The surface covered by this antibody Fv is mostly helical, with a few strand and loop residues alongside, and it mixes hydrophobic side chains with charged ones. It belongs to an SMI1/KNR4 family protein from Rothia.

Target sequence: MTKLFDVSAEEAIYIDNSESILLKLSNEFSEVNIYFPKDNIQDFKDFITEKTQYIKLGFILGYSVIWKRKNSDIYLLIGDDESTWDVCFIMNKSTMLDILNEIEGLL

Starting Fv: VH: QVQLVQSGAEVKKPGSSVKVSCKASGGDFGLSFISWVRQAPGQGLEYLGYIFPVLEAARYNQKFKGRVTITADKSTSTAYMELSSLRSEDTAVYYCARYPLSFDPAERMYYWGQGTMVTVSS VL: DVVMTQSPLSLPVTLGQPASISCRSSQSLQTSGGENRLYWFQQRPGQSPRRLIYKASNRDSGVPDRFSGSGSGTDFTLKISRVEAEDVGVYYCMQHIQSIRTFGQGTKLEIK

Here is the predicted structure of the unmutated complex.
């Protein structure tokens, strides 16, 4: 399974003082830092179990991140909405497993 | 109440394979990490790997060089660990352990199976 | 691989007296956010392991307050303030700075 990103997670406080997880996805060329709010657990569970095919979850530079499932991959979209986004990152199952494992380590 | 029940003891010859099952009841099997850990007689704990069932994705300790396969069947809430090319050194008690992915502190507990003795004898 | 080294490997203790177990890792277990990915498990004779301490110093639910964990980086300690008969068993530290966990060798606690 191809490793697209190194993943780390740590507890953090977002600028609105909410308790969050700072999720970092990095590789040789890029680094993405997402503040993932702890309060939105049910939306995350629904997305992981495929009850929903997209969610707005987390923030980059104050902008919401859209998580969209397409085939076996997960698209992270930053922009106005899922159709008019400016930046896209693609994760595979391997990256998602690493994210979940890092989150488990914080709990 | 979460419970993990493992398959019974096995006696195997070198070179064969063993597949140990771990049936979970209670909780959300699909949104849990299922880990496998072994313990040779009189020895410490050794981590084999884990699976997250809803992703059908697993990670393995490289010490075993592809001899370990971890799978899960969500419809029966059962995880499996298969160890191939068995050696006498693989004689151990094999444990499964479950840790749910949850932000609810009441759900965040490690649960362990009772262990499965696997004896590899020539 | 992260190597976990415990000392002592055998710990005879008089009932009611304190006990201290050391765990040292070959690499820092501290995340950039300051969290220490170090865990303590207890295995009573004939039983499966159970988690006592998570993230170096937090007691799991139902763990008596006589158990405490401390340390950071590469050096960690589990303390039992007053050993009771039910504390007999083997204690393991475990790292989760890598996705594949590794355990220390174990420390066997006995009442002398």
């Amino acid at each position: 399974m191809t490793k697209l990103f190194d993943v780390s997670a740590e507890e953090a406080i977002y600028i609105d003082n909410s308790e969050s997880i700072l999720l970092k996805l990095s590789n040789e060329f890029s680094e993405v830092n997402i503040y993932f709010p702890k309060d939105n657990i049910q939306d995350f569970k629904d997305f992981i179990t495929e009850k929903t095919q997209y969610i707005k979850l987390g923030f980059i530079l104050g902008y919401s991140v859209i998580w969209k499932r397409k085939n076996s991959d997960i698209y992270l979209l930053i922009g106005d909405d899922e159709s008019t986004w400016d930046v896209c990152f693609i994760m595979n199952k391997s990256t998602m497993l690493d994210i979940l494992n890092e989150i488990e380590g914080l709990l | 109440q979460v419970q993990l029940v493992q398959s019974g003891a096995e006696v195997k010859k070198p070179g064969s394979s063993v597949k140990v099952s771990c049936k979970a009841s209670g909780g959300d099997f699909g949104l849990s990490f299922i880990s496998w850990v072994r313990q040779a007689p009189g020895q410490g704990l050794e981590y084999l790997g884990y699976i997250f069932p809803v992703l059908e994705a697993a990670r393995y300790n490289q010490k075993f060089k592809g001899r370990v396969t971890i799978t899960a069947d969500k419809s029966t809430s059962t995880a499996y660990m298969e160890l191939s090319s068995l050696r006498s050194e693989d004689t151990a008690v094999y444990y499964c352990a479950r840790y749910p992915l949850s932000f609810d502190p009441a759900e965040r507990m490690y649960y362990w199976g009772q262990g499965t003795m696997v004896t590899v004898s020539s | 691989d992260v190597v976990m080294t415990q000392s002592p490997l055998s710990l005879p203790v008089t009932l009611g007296q304190p006990a201290s177990i050391s765990c040292r890792s070959s690499q820092s277990l501290q995340t950039s956010g300051g969290e220490n990915r170090l865990y303590w498990f207890q295995q009573r004779p004939g039983q499966s392991p159970r988690r006592l301490i998570y993230k170096a110093s937090n007691r799991d639910s139902g763990v008596p307050d006589r158990f405490s964990g401390s340390g950071s980086g590469t050096d960690f300690t589990l303390k039992i303030s007053r050993v009771e008969a039910e504390d007999v068993g083997v204690y393991y530290c475990m790292q989760h700075i890598q996705s594949i966990r590794t355990f220390g060798q174990g420390t066997k606690l006995e009442i002398k």

All structures and changes in binding described here are computed predictions, not measurements. Binder residues are marked HC (heavy chain) or LC (light chain) and numbered sequentially along each chain, without an antibody numbering scheme; unmarked residues are the target's. Each round mutates the template, meaning the best design so far.

Q: Should I prioritize HC F103Y when choosing which binders to make?

A: No, predicted binding falls sharply, and the template stays. HC Phe103, in CDR-H3, sits among Ile21, Phe36, Ile41, Ile103 and Leu107. The tyrosine variant cannot be placed reliably on the target, so its contacts are unknown, but burying a hydroxyl in such an oily pocket is probably costly.

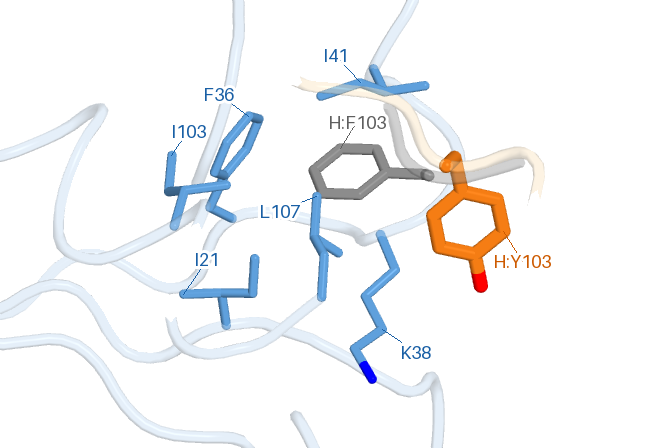
HC F103Y, with the old side chain gray, the new one orange, and target residues including Ile21, Phe36, Ile41 and Ile103 blue. Only one of the repeated predictions is pictured each time, with dashes for its possible hydrogen bonds; the description keeps to bonds found in a majority of the models.

Q: What verdict would you give LC G33I with LC R37L?

A: Unfavourable; modelled binding goes down, and neither is kept. In the template's CDR-L1, the LC Gly33 backbone hydrogen-bonds to Glu10, while LC Arg37 bonds to the Ala9 backbone, pairs with Glu102 and lies against Gly105. The variant has no trustworthy pose. Leucine cannot supply arginine's polar bonds, a plausible cause, although neither mutation is tested alone.

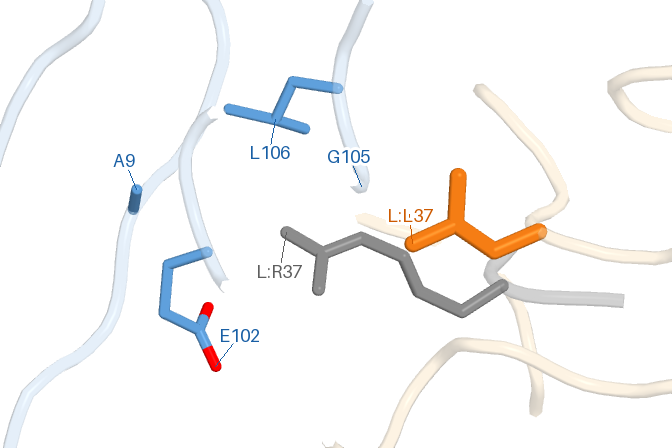
LC R37L beside Ala9, Glu102, Gly105 and Leu106.

Q: How would HC A57E with LC E35I change the interaction with the target?

A: They are predicted to strengthen it, and both enter the template. In CDR-H2, HC Glu57 keeps alanine's contact with Leu97 and also reaches Lys93. In CDR-L1, LC Ile35 only grazes Gly105 and Leu106, but removes a negative charge near Glu11. Either change might help, even though the salt bridge from LC Lys55 to Glu11 is lost.

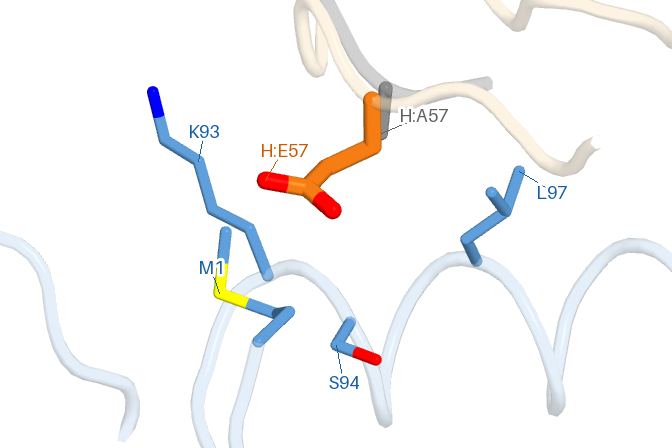
HC A57E beside Lys93, Ser94 and Leu97.

Q: Is HC Y99K with HC P100L likely to strengthen binding?

A: Yes, the prediction improves, and both CDR-H3 mutations carry forward. HC Tyr99 simply rests against Glu104, whereas lysine adds a salt bridge to it, touches Leu107 and hydrogen-bonds to that residue's backbone. HC Tyr110 also gains a bond to Glu104. HC position 100 has no steady contact before or after, so any contribution from it may come through loop shape.

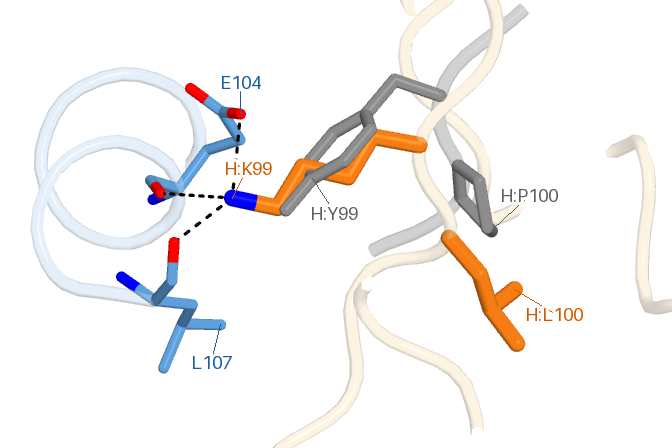
HC Y99K and HC P100L with Glu104 and Leu107.

Q: Does LC R101K deserve priority among the binders to make?

A: Yes, computed binding rises, and this becomes the template. In CDR-L3, lysine keeps arginine's salt bridge with Glu104 but gives up its hydrogen bond to Asn101. Nearby, LC His96 gains a bond to the Asn101 backbone and contact with Glu104. The slimmer cation may let its neighbour settle closer.

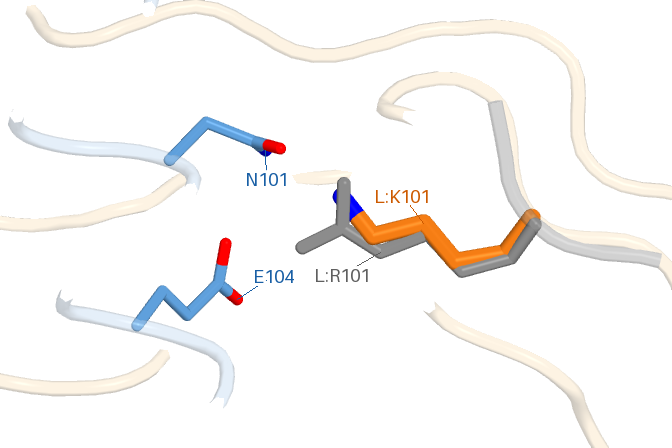
LC R101K beside Asn101 and Glu104.

Q: What is the verdict on HC F103I with LC S99H?

A: Unfavourable; predicted binding drops, so both are left behind. HC Phe103 here touches Ile21, Lys38, Ile41 and Leu107, of which isoleucine reaches only Lys38. In CDR-L3, LC Ser99 merely brushes Asn101, while histidine meets Leu97, Asp98 and Asn101 and hydrogen-bonds to Asp98. Those additions apparently cannot make up for an underfilled pocket.

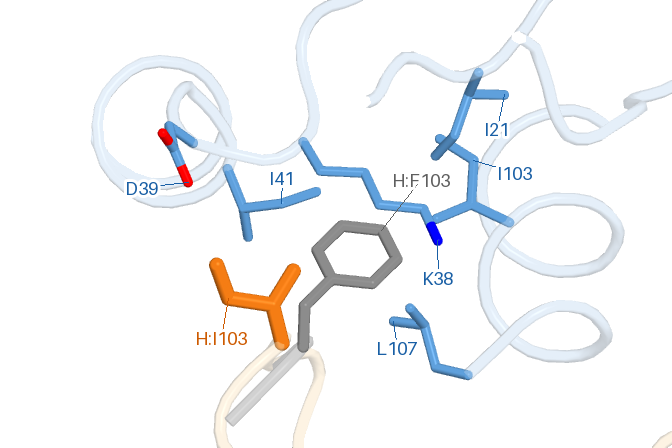
HC F103I with Ile21, Lys38, Ile41, Ile103 and Leu107.

Q: What would HC K99D do to the interaction?

A: It is expected to weaken it, and the lysine stays. In the current template, HC Lys99 leans on Leu107. Aspartate loses that contact and puts a negative charge next to Glu104, so repulsion between the two carboxylates is the likely penalty.

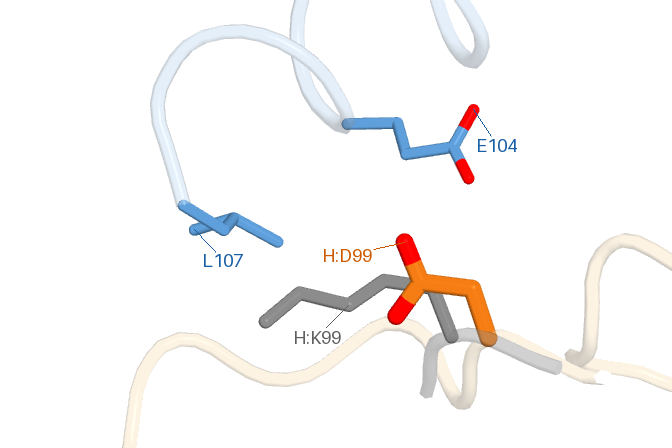
HC K99D beside Glu104 and Leu107.

Q: Are HC V54A and LC I35E together likely to strengthen binding?

A: Yes, modelled binding improves, and the template takes both. In CDR-H2, HC Val54 contacts Thr49, whereas alanine only skims Ile48 and Thr49. LC Ile35 hardly reaches Glu10 and Glu11; glutamate hydrogen-bonds to the Glu11 backbone, despite the like charge nearby. Since opposite swaps at LC position 35 each appear in an improved pair, neither residue is clearly preferable.

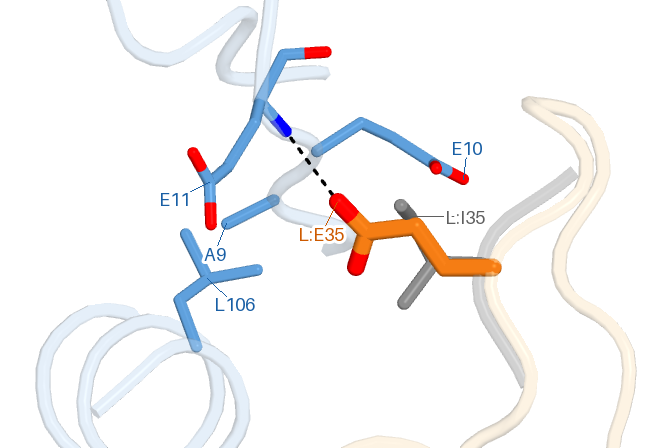
LC I35E beside Ala9, Glu10, Glu11 and Leu106.

Q: Should I put HC F52E with LC K55A high on my list?

A: No, predicted binding falls steeply, and the template is unchanged. HC Phe52 in CDR-H2 rests on Leu100, and glutamate brings a charge against Leu97 and Leu100, where shedding its water is probably expensive. In CDR-L2, alanine loses both the salt bridge from LC Lys55 to Glu11 and its contact with Leu106. Either mutation could account for much of the drop.

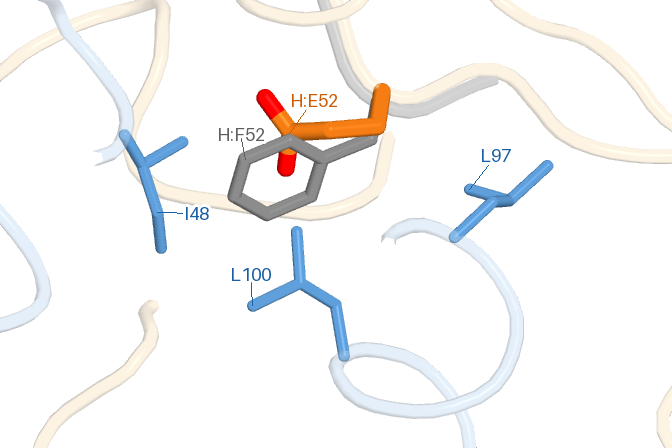
HC F52E with Ile48, Leu97 and Leu100.

Q: How would you judge HC K99A with LC G33L for binding?

A: Neutral; computed binding is about flat, and neither is adopted. HC Ala99 gives up lysine's contact with Leu107 and scarcely meets Glu104. LC Leu33 keeps glycine's backbone bond to Glu10 and adds packing against Glu10 and Leu22. A loss and a gain may cancel, or both may be small.

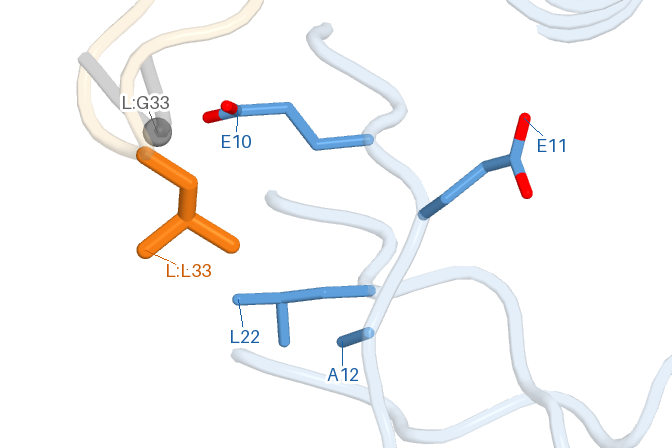
LC G33L beside Glu10, Glu11, Ala12 and Leu22.

Q: How would HC S102I with LC K55F alter the interaction?

A: They are predicted to weaken it greatly, so the template stands. HC position 102, in CDR-H3, makes only glancing contact as either residue. LC Phe55 lies against Gly105, without lysine's salt bridge to Glu11 or its contact with Leu106. Both pairs that remove this lysine fare very badly, which suggests that it matters, though neither isolates it.

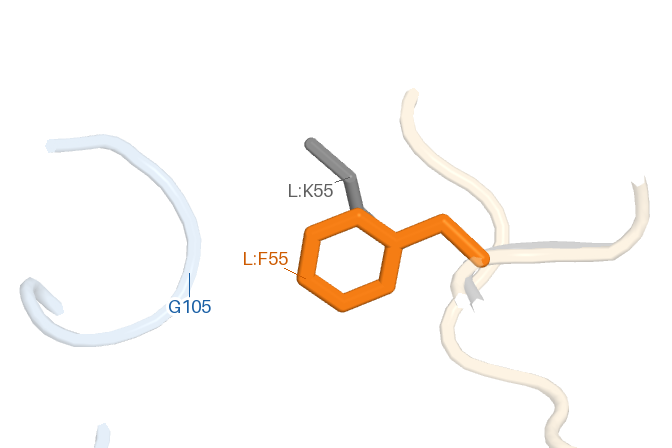
LC K55F near Gly105, with the old binder laid onto the new pose.

Q: Is LC H96K with LC Q98Y likely to tighten binding?

A: No, modelled binding weakens, and this CDR-L3 pair is dropped. LC His96 hydrogen-bonds to both the side chain and backbone of Asn101 and fits against Glu104 and Gly105. Lysine trades all this for a salt bridge with Glu104, which LC Lys101 already engages. LC Gln98 brushes Asn101, and tyrosine finds no lasting contact. The histidine's fit seems worth more than another charge.

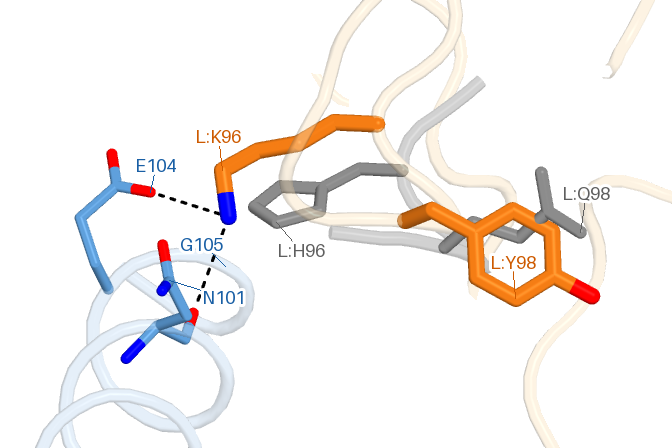
LC H96K and LC Q98Y with Asn101, Glu104 and Gly105.

Q: Should I prioritize HC E57A with HC K99H?

A: There is no particular reason to; predicted binding is about the same, and the template stays. HC Ala57 keeps glutamate's contact with Leu97 and also touches Lys93. HC His99 keeps lysine's contact with Leu107 and hydrogen-bonds to Glu104, so it appears to be an adequate substitute.

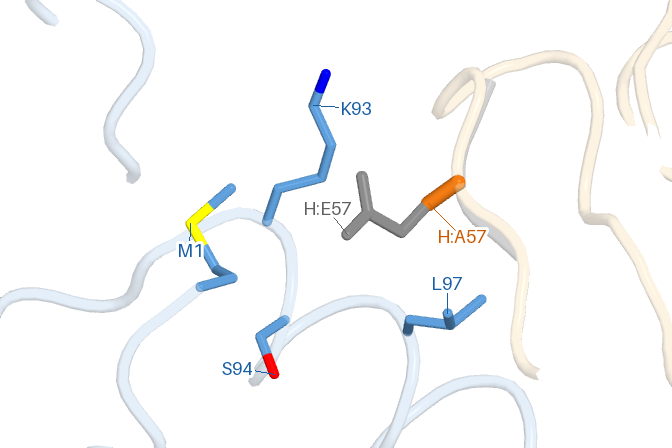
HC E57A with Lys93, Ser94 and Leu97.

Q: What verdict would you give HC E57A alone?

A: Neutral; computed binding hardly moves, and the glutamate remains. Alanine again meets Lys93 and Leu97, where glutamate meets Leu97. The acid seems to add little in this template, which implies that HC K99H is also close to neutral in the previous round.

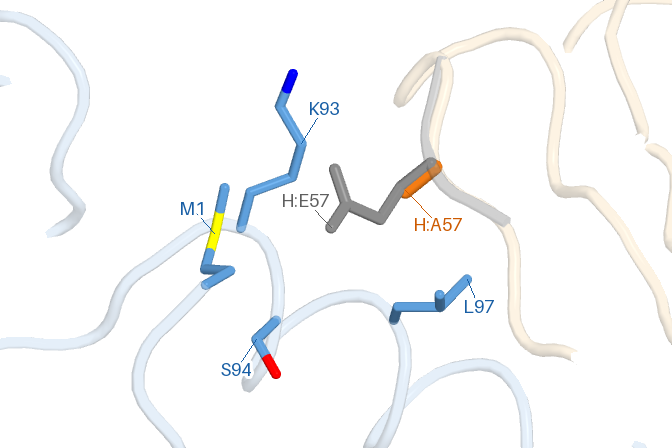
HC E57A beside Met1, Lys93, Ser94 and Leu97.

Q: How would LC T31Q with LC Y39N affect the interaction?

A: They are expected to weaken it, and neither CDR-L1 mutation is kept. LC Gln31 exchanges threonine's contact with Glu10 for a hydrogen bond to the Ala9 backbone. LC Tyr39 bonds to the Gly105 backbone, whereas asparagine has no stable contact. It is probably too short to span the gap, though the two effects are not separated.

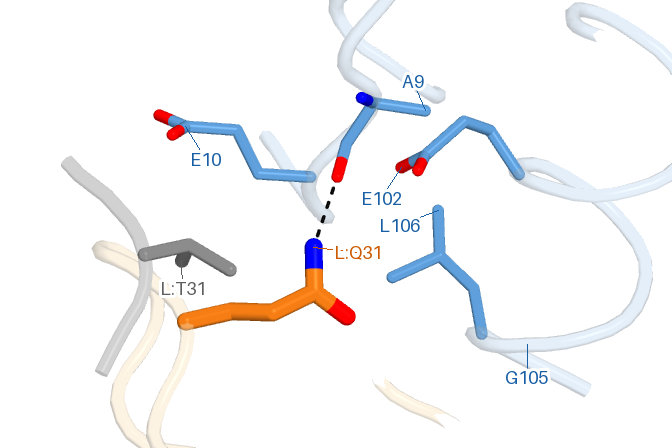
LC T31Q with Ala9, Glu10, Glu102 and Gly105.

Q: Is HC F33L with HC Y50E likely to improve binding?

A: No, predicted binding is far weaker, and the template holds. HC Phe33 in CDR-H1 covers Leu100 and Glu104, but leucine reaches only Glu104. In CDR-H2, HC Glu50 preserves tyrosine's hydrogen bond to Asn101 while losing its packing against Leu97 and Asn101. Taking both rings off the helix's leucines is the probable cause.

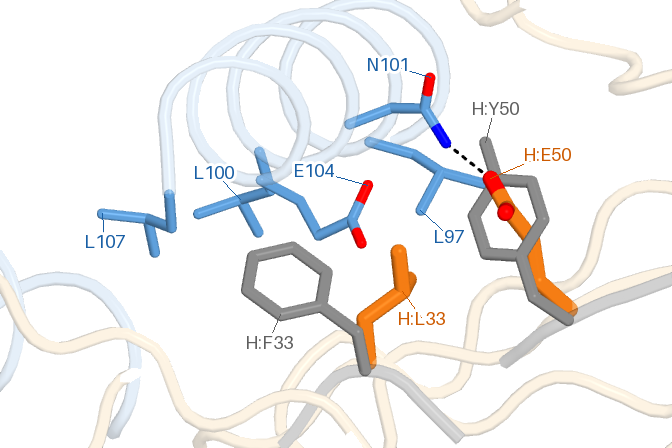
HC F33L and HC Y50E with Leu97, Leu100, Asn101 and Glu104.

The best design overall is the template from round eight, which is predicted to bind far better than the start and has a confidently modelled interface. It carries HC V54A, HC A57E, HC Y99K, HC P100L and LC R101K, with LC position 35 back at its starting glutamate.

Final Fv: VH: QVQLVQSGAEVKKPGSSVKVSCKASGGDFGLSFISWVRQAPGQGLEYLGYIFPALEEARYNQKFKGRVTITADKSTSTAYMELSSLRSEDTAVYYCARKLLSFDPAERMYYWGQGTMVTVSS VL: DVVMTQSPLSLPVTLGQPASISCRSSQSLQTSGGENRLYWFQQRPGQSPRRLIYKASNRDSGVPDRFSGSGSGTDFTLKISRVEAEDVGVYYCMQHIQSIKTFGQGTKLEIK

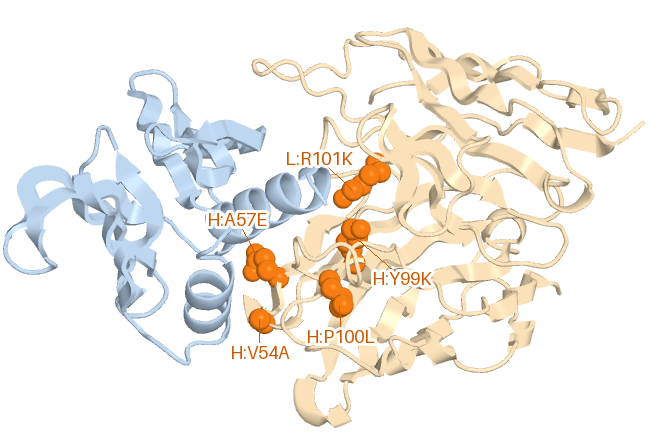
The whole final complex, with the target pale blue, the binder pale orange and side chains that differ from the start as orange spheres.

Against this target, the predictions favour a heavy chain that covers hydrophobic surface with aromatic rings. HC position 103 does best as phenylalanine, against Ile21, Ile41 and Leu107. HC Phe33, HC Tyr50 and HC Phe52 cover Leu97 and Leu100, although the evidence for them comes from paired mutations. HC Leu31, HC Leu55 and HC Leu101 add packing and HC Arg59 pairs with Asp98, but none of these is varied.

On the light chain, the predictions favour well-placed cations and hydrogen-bond donors. Lysine is preferred to arginine at LC position 101, facing Glu104. Paired mutations also support keeping LC Lys55 for Glu11, LC Arg37 for Glu102, LC His96 for Asn101 and LC Tyr39 for the Gly105 backbone. There is more freedom at HC position 57, which accepts alanine or glutamate, and at HC position 99, which accepts lysine, histidine and possibly alanine.

The changes to avoid, as modelled, are a hydroxyl or a smaller side chain in the HC Phe103 pocket, an acid beside Glu104 or in place of the rings over the helix's leucines, and the loss of the light chain's polar anchors.